# Side-chain swaps in a minibinder against a putative F420-dependent oxidoreductase

The target is a putative F420-dependent oxidoreductase of the MSMEG_4141 family, from Actinomycetes.

Target sequence: MTESLSLKPDLGRYGVWTFGAVQPEQAAEIEKLGYGALWVGGSPAADLAFAEPILEQTEGLQLATGIVNIWTADANAVAESFHRIEAAHPGRFLLGIGVGHPEHTDEYRKPYDALVEYLDTLDAAKVPTSRLVIAALGDKVLRLSAQRSAGAHPYLTTPEHTAHARDVLGETVFLAPSTRWC

Starting binder sequence: DIEDYFADKTEESVKRLLEFLKYHAGVVVQANKETITRKDWIEAEEKFDKILKAVEKKLEEFENR

Predicted complex (target, then binder):
């Protein structure tokens, strides 16, 4: 599968990450305040029901999950929701996925396989890799995000990790670190 | 810009925005082809802090009327 003709993420330079649901009015306010993207965290449900109300109330704001938790949201259900949203609002939704907790490295081997299976299911359901991002902190998952998605969305990182992530991903891969929680 | 934003806002809408920014929001920096430098991080945090402080100031103005 070639990705050369697919639309790459165009989220502008600055975004806002939210924990949990956000009201469409708040998303419109974020757009008016000069942000290009809104990342909805808190492991949204597989139906992604939050998305259309926000996209209807905004003009150019890019909407992303930061992130859907692969343990709690069925990949086929998420793929159906992606296609529903993409059909209604072409090019405005970015599907972020991740494994979430736990923090142990031994568990990353097991969660890595689950993430690959999730990506395989999304691919079989024809979700384009250009519309995916992966929550990735470690080198193995960072490489996966470059290979199987548009790029990485590292959680609560540092400038030092961000520089490292760029080195691992290469110069042309999308990178969107979350810098802090207020 | 930020002053124009507040020109037609109500006290209630400012309260809701403050609660959102203060308790539910975080900062993301995004790049396709660029290195994200420490300066880029600082600028992103400064933008957010400036907005937060402006919202706090506007709410104080409502409360002192």
């Amino acid at each position: 599968m070639t990705e050369s003709l697919s639309l790459k993420p165009d989220l502008g330079r600055y975004g806002v990450w939210t924990f949990g649901a956000v009201q469409p009015e708040q998303a419109a306010e974020i757009e008016k305040l000069g942000y290009g993207a809104l990342w909805v965290g808190g492991s949204p449900a597989a139906d992604l029901a939050f998305a259309e109300p926000i996209l209807e109330q905004t003009e150019g704001l890019q909407l992303a999950t930061g992130i859907v938790n692969i343990w709690t949201a069925d990949a086929n259900a998420v793929a159906e929701s992606f296609h529903r949203i993409e059909a209604a609002h072409p090019g405005r939704f970015l599907l972020g996925i991740g494994v979430g907790h736990p923090e142990h490295t031994d568990e990353y081997r097991k969660p890595y396989d689950a993430l690959v299976e999730y990506l395989d299911t999304l691919d079989a359901a024809k979700v384009p890799t250009s519309r995916l991002v992966i929550a990735a902190l470690g080198d193995k998952v960072l490489r996966l995000s470059a290979q199987r998605s548009a790029g990485a969305h590292p959680y609560l990182t540092t400038p030092e990790h961000t520089a490292h992530a760029r080195d691992v991903l290469g110069e042309t891969v999308f990178l969107a670190p979350s810098t802090r929680w207020c | 810009d930020i002053e124009d934003y507040f020109a037609d806002k109500t006290e209630e809408s400012v309260k809701r925005l403050l609660e959102f920014l203060k308790y539910h929001a975080g900062v993301v920096v995004q790049a396709n082809k660029e290195t994200i430098t420490r300066k880029d991080w600082i600028e992103a945090e400064e933008k957010f802090d400036k907005i937060l402080k402006a919202v706090e100031k506007k709410l104080e103005e409502f409360e002192n009327r």

All structures and effects described here are computational predictions, unconfirmed by experiment.

## The central strand, its following loop and the third helix

Step 1 applies Q30→A/E43→D/K47→M/I51→V to the starting binder, the initial baseline, and the predicted effect is negative. In the binder's loop, Q30 hydrogen-bonds to target W39 and the backbone of target L11, G12 and G15. Alanine cannot make these bonds, a plausible cost. In the third helix, the binder also loses a hydrogen bond from position 47 to target L33 and contact between position 51 and target Y35.

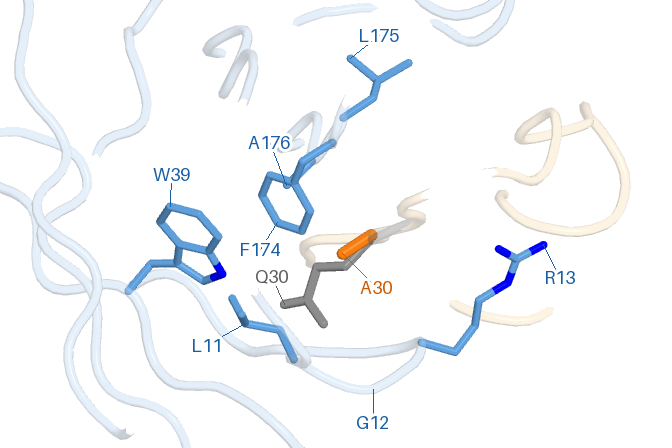
Q30→A, with the old side chain gray, the new one orange and target residues, including L11, G12 and W39, blue. These views use one predicted model apiece and draw its polar contacts as dashes; some don't hold up in repeat predictions, and the text doesn't count them.

In step 2, G26→R/R38→E/W41→F/K47→M underperforms in silico. Reversing the charge at binder position 38 removes a salt bridge to target E160, while the smaller ring at 41 no longer reaches target T157 and T158. These third-helix losses may outweigh the new contacts of binder R26 with target W17 and R180.

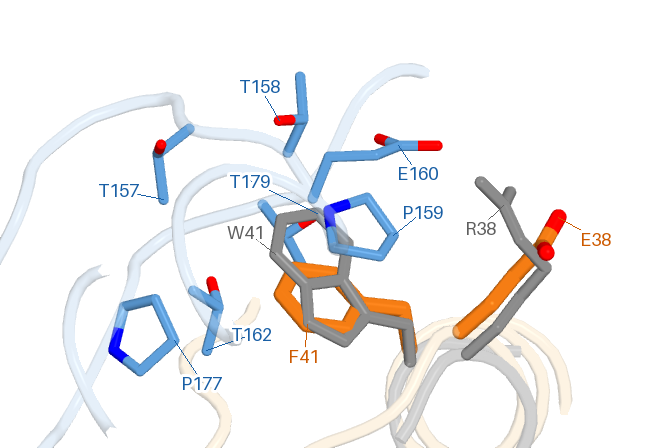
W41→F and R38→E beside target T157, T158, P159 and E160.

Step 3, V27→T/V29→D/T35→R/W41→M, has a strongly negative predicted effect. Binder D29 and R35 gain salt bridges to target R13 and D167, respectively, but backbone hydrogen bonds to target L175 and R180 disappear. Methionine also misses target T157 and T179, which tryptophan covers. Added charge pairs appear to be a poor exchange for backbone pairing and a broad aromatic surface.

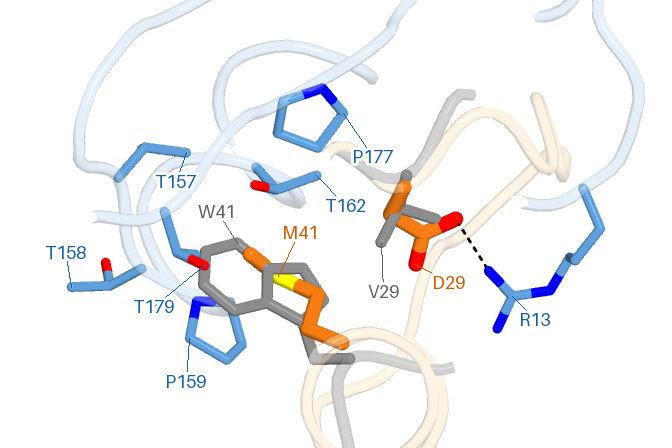
W41→M and V29→D with target R13, T157, P177 and T179.

The variant in step 4, Q30→R/R38→H/D40→Y/F48→Y, underperforms the baseline in silico. Although arginine is a good hydrogen-bond donor, it reproduces none of the side-chain bonds of binder Q30, suggesting that this site suits the size and geometry of an amide. The swaps at binder positions 38 and 40 also remove salt bridges to target E160 and R13.

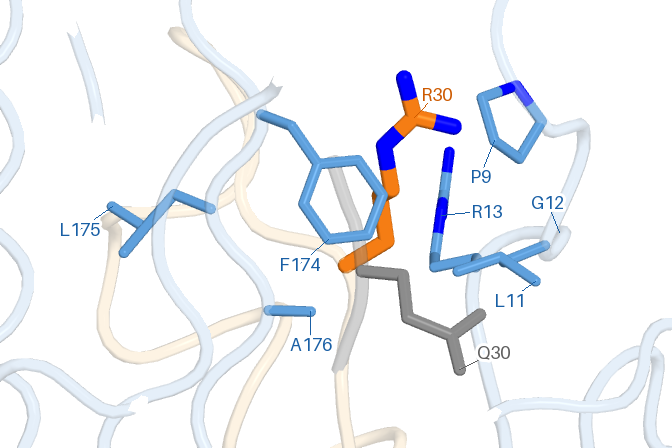
Q30→R among target L11, G12, R13 and F174.

## The helices and the strand's flanks

For step 5, L21→A/Y23→V/F48→L, the predicted effect is strongly negative. Binder L21 and Y23, in the second helix, only graze the target, and position 48 trades contact with target C182 for W181. These small differences do not explain so large a drop. Shrinking these bulky side chains might instead disturb the binder's own fold.

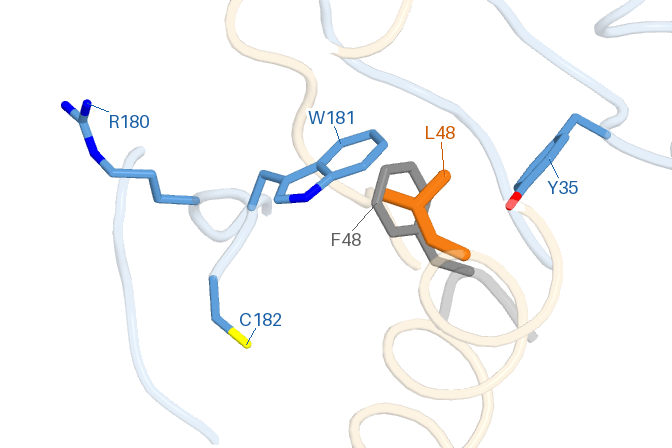
F48→L near target Y35, R180, W181 and C182.

Step 6 introduces Y5→V/K33→G/K47→M, which outperforms the starting binder in silico and becomes the baseline. Binder K33 scarcely meets the target, whereas glycine forms a backbone hydrogen bond with target V173, perhaps because it lets the loop bend more freely. In the first helix, binder V5 stays against target K32 and L33 but leaves E29, and binder S13 gains hydrogen bonds to target E25 and E29. Binder M47 lies against target Y14, G34 and Y35, a largely aromatic patch suited to methionine. That swap also occurs in steps 1 and 2, however, and its own contribution is unresolved.

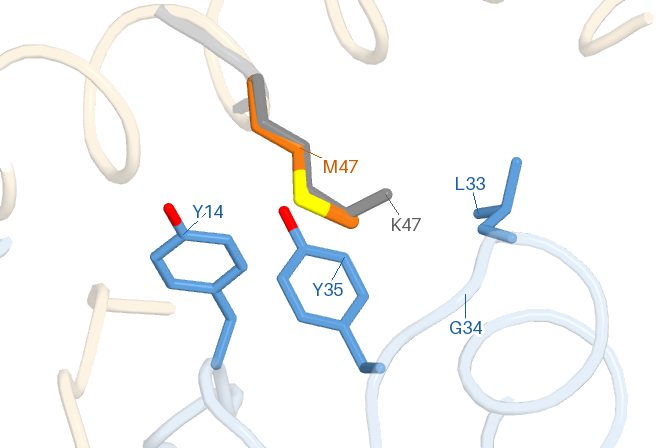
K47→M against target Y14, L33, G34 and Y35.

Against this new baseline, I2→T/H24→A/W41→F underperforms in silico in step 7. Binder I2 has little contact to lose, and A24 replaces a hydrogen bond to target T18 with one to target F19. As in step 2, phenylalanine at binder position 41 falls short of target T157 and T158, which points to a preference for the larger tryptophan ring.

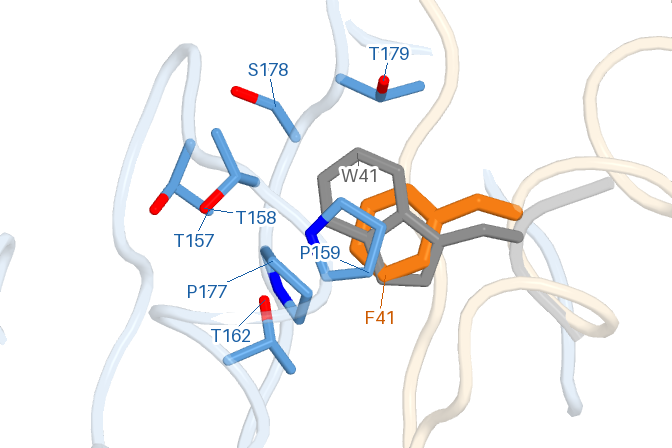
W41→F with target T157, T158, P159 and T162.

Step 8 combines I2→V/S13→T/G26→D/F48→L, with a negative predicted effect. Threonine at binder position 13 loses serine's hydrogen bonds to target E25 and E29. Binder D26 keeps its backbone bond to target W17 but inserts a carboxylate beside target W17, T179 and R180, where shedding water may be costly. Binder W41, though unchanged, loses touch with target T157 and T158.

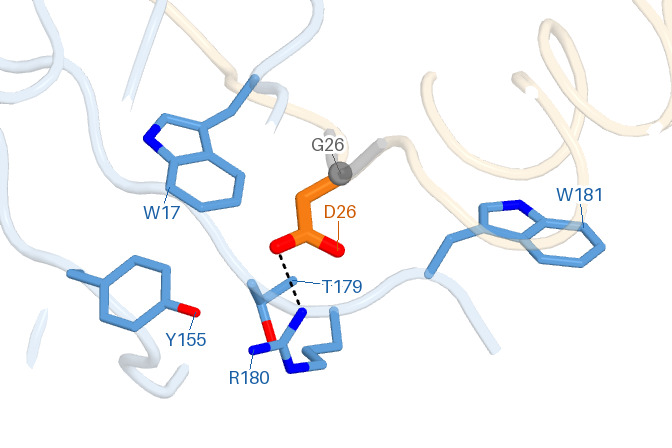
G26→D beside target W17, T179 and R180.

With G26→S/G33→K/D49→N, step 9 underperforms in silico. Restoring lysine at binder position 33 removes the backbone bond to target V173, and neutral asparagine at 49 gives up the salt bridge to target R180. Either loss could outweigh the contact that binder S26 gains with target W181.

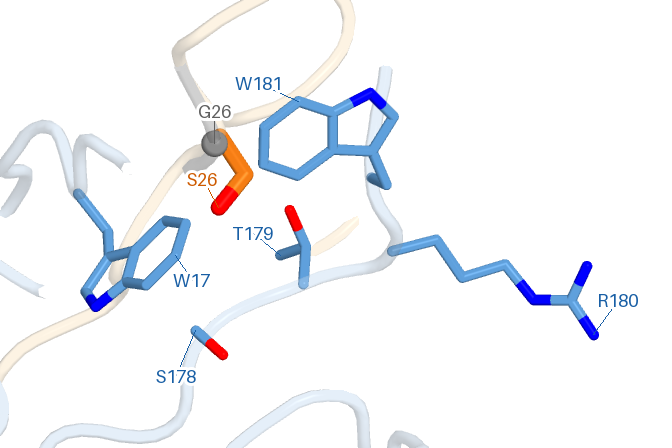
G26→S near target W17, R180 and W181.

## The entry and exit of the central strand

The predicted effect of step 10, A25→Y/M47→Q/F48→Q, is strongly negative. Binder Y25 reaches target V16 and Y35, hydrogen-bonding to the latter, but loses alanine's backbone bond to target C182. The glutamines at binder positions 47 and 48 retain only glancing contacts, so these polar side chains seem poor substitutes for the hydrophobic ones.

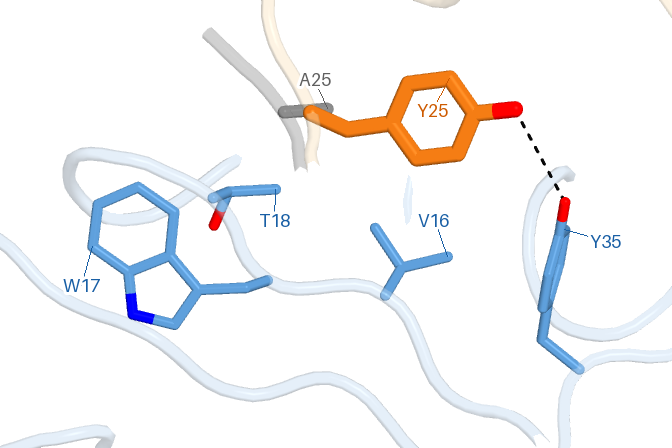
A25→Y with target V16, W17, T18 and Y35.

Step 11, F6→Y/H24→F/A25→G, underperforms by a wide margin in silico. Binder position 6 has no lasting target contact in either form. Binder F24 rests against target F19 but lacks the hydrogen bond to target T18, and G25 loses the backbone bond to target C182. Glycine's flexibility may loosen the start of the strand.

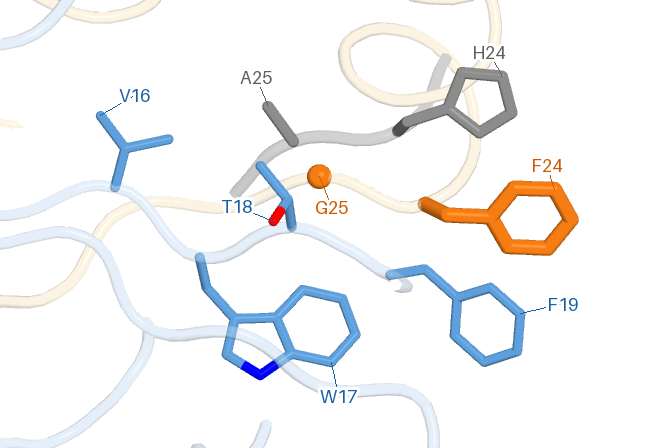
H24→F and A25→G along target V16, W17, T18 and F19.

In step 12, L21→H/Y23→F/A31→V/N32→G has a strongly negative predicted effect. The variant cannot be placed reliably on the target, so its contacts offer no explanation. In the baseline, binder A31 pairs with the backbone of target L175, while binder N32 touches target K8 and hydrogen-bonds to the backbone of target P9. Glycine would remove that amide, but the second-helix swaps could matter as much.

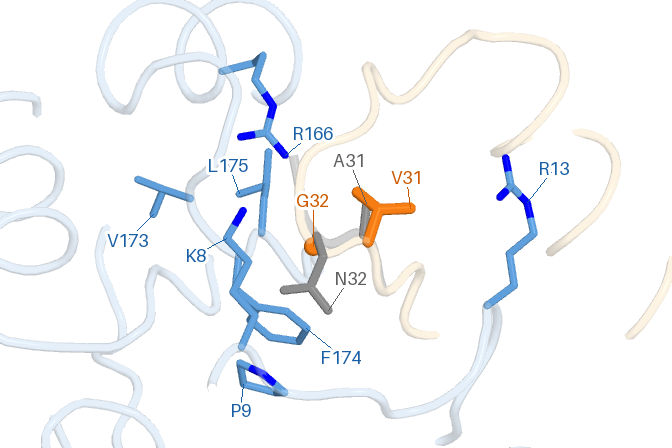
N32→G and A31→V with target K8, P9, F174 and L175.

Step 13 makes the swaps L21→M/A31→V/R38→H and underperforms in silico. Binder V31 keeps its backbone bond to target L175 and adds side-chain contact, while binder M21 makes no stable contact. The clearest loss is the salt bridge from binder R38 to target E160, also broken in steps 2 and 4.

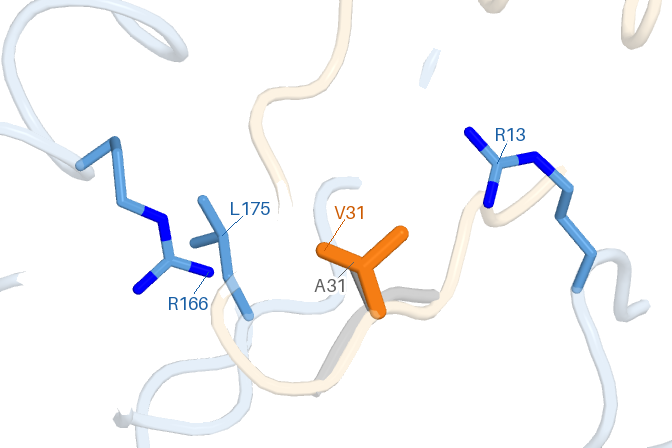
A31→V near target R13, R166 and L175.

For S13→N/V27→A/Q30→M/D49→S in step 14, the predicted effect is negative. Methionine occupies the site of binder Q30 and also touches target A37, but cannot supply the amide's hydrogen bonds, suggesting that filling the space is insufficient. The other swaps remove hydrogen bonds to target E25 and E29, along with the backbone bond and salt bridge to target R180.

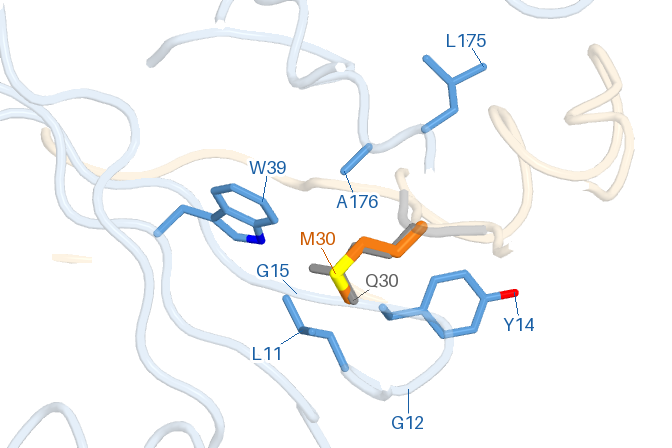
Q30→M among target L11, G12, G15 and W39.

Step 15, F20→L/H24→A/V27→P/L52→I, outperforms the baseline in silico and is carried forward. In the second helix, binder L20 still meets target T18, V22 and Q26 but no longer I30. Binder A24 bonds to the backbone of target F19 in place of T18, and neighboring binder A25 settles against target T18. Binder P27 keeps a backbone bond to target T179 while losing its contacts with target R180, and binder E45 gains a hydrogen bond to target T179. Binder I52 makes no lasting contact. Smaller side chains may improve the fit at the strand's entry, and proline may stiffen the strand, but no swap is isolated, and H24→A also occurs in the unfavorable step 7.

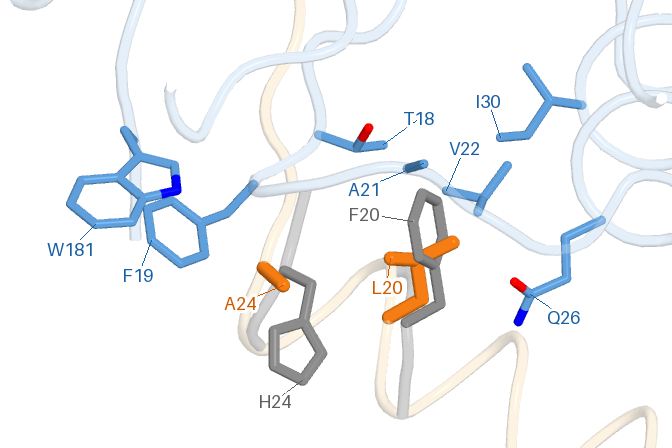
F20→L and H24→A beside target T18, F19, V22, Q26 and I30.

## The interface as a whole

The best design combines the swaps of steps 6 and 15, Y5→V/F20→L/H24→A/V27→P/K33→G/K47→M/L52→I. It outperforms the starting binder in silico, and its interface is predicted with confidence.

Final binder sequence: DIEDVFADKTEESVKRLLELLKYAAGPVVQANGETITRKDWIEAEEMFDKIIKAVEKKLEEFENR

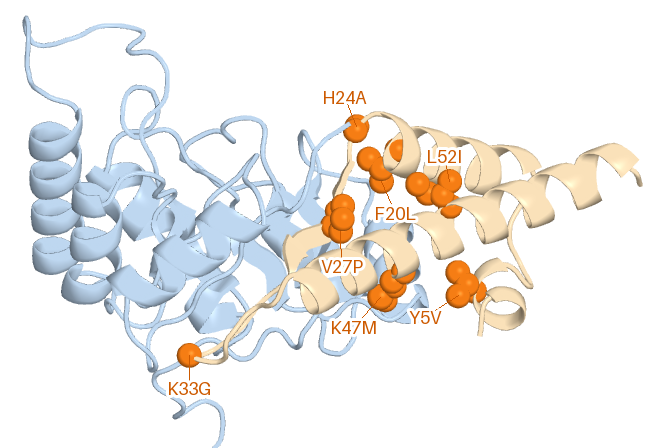
The final complex, with the target pale blue, the binder pale orange and side chains that differ from the start as orange spheres.

Because every step changes several residues, preferences at single positions are inferences. The predictions favor an extended binder segment, positions 24 to 33, whose backbone pairs with target R13 to F19 on one side and V173 to T179 on the other. Within it, they favor small residues at 24 and 25, glycine at 26 and 33, and glutamine at 30 for its hydrogen bonds. Proline is accommodated at 27, and binder V28, never varied, supplies hydrophobic contact with target W17 and W39.

On the binder's helices, the predictions favor tryptophan at 41 across target T157 to T162, serine at 13 beside target E25 and E29, and hydrophobic side chains at 20, 47, 48 and 51. They also favor arginine at 38 opposite target E160 and aspartate at 40 and 49 opposite target R13 and R180. They disfavor adding a side chain at binder position 26, placing tyrosine or glycine at 25, replacing the amide at 30, shrinking 41 or breaking those salt bridges.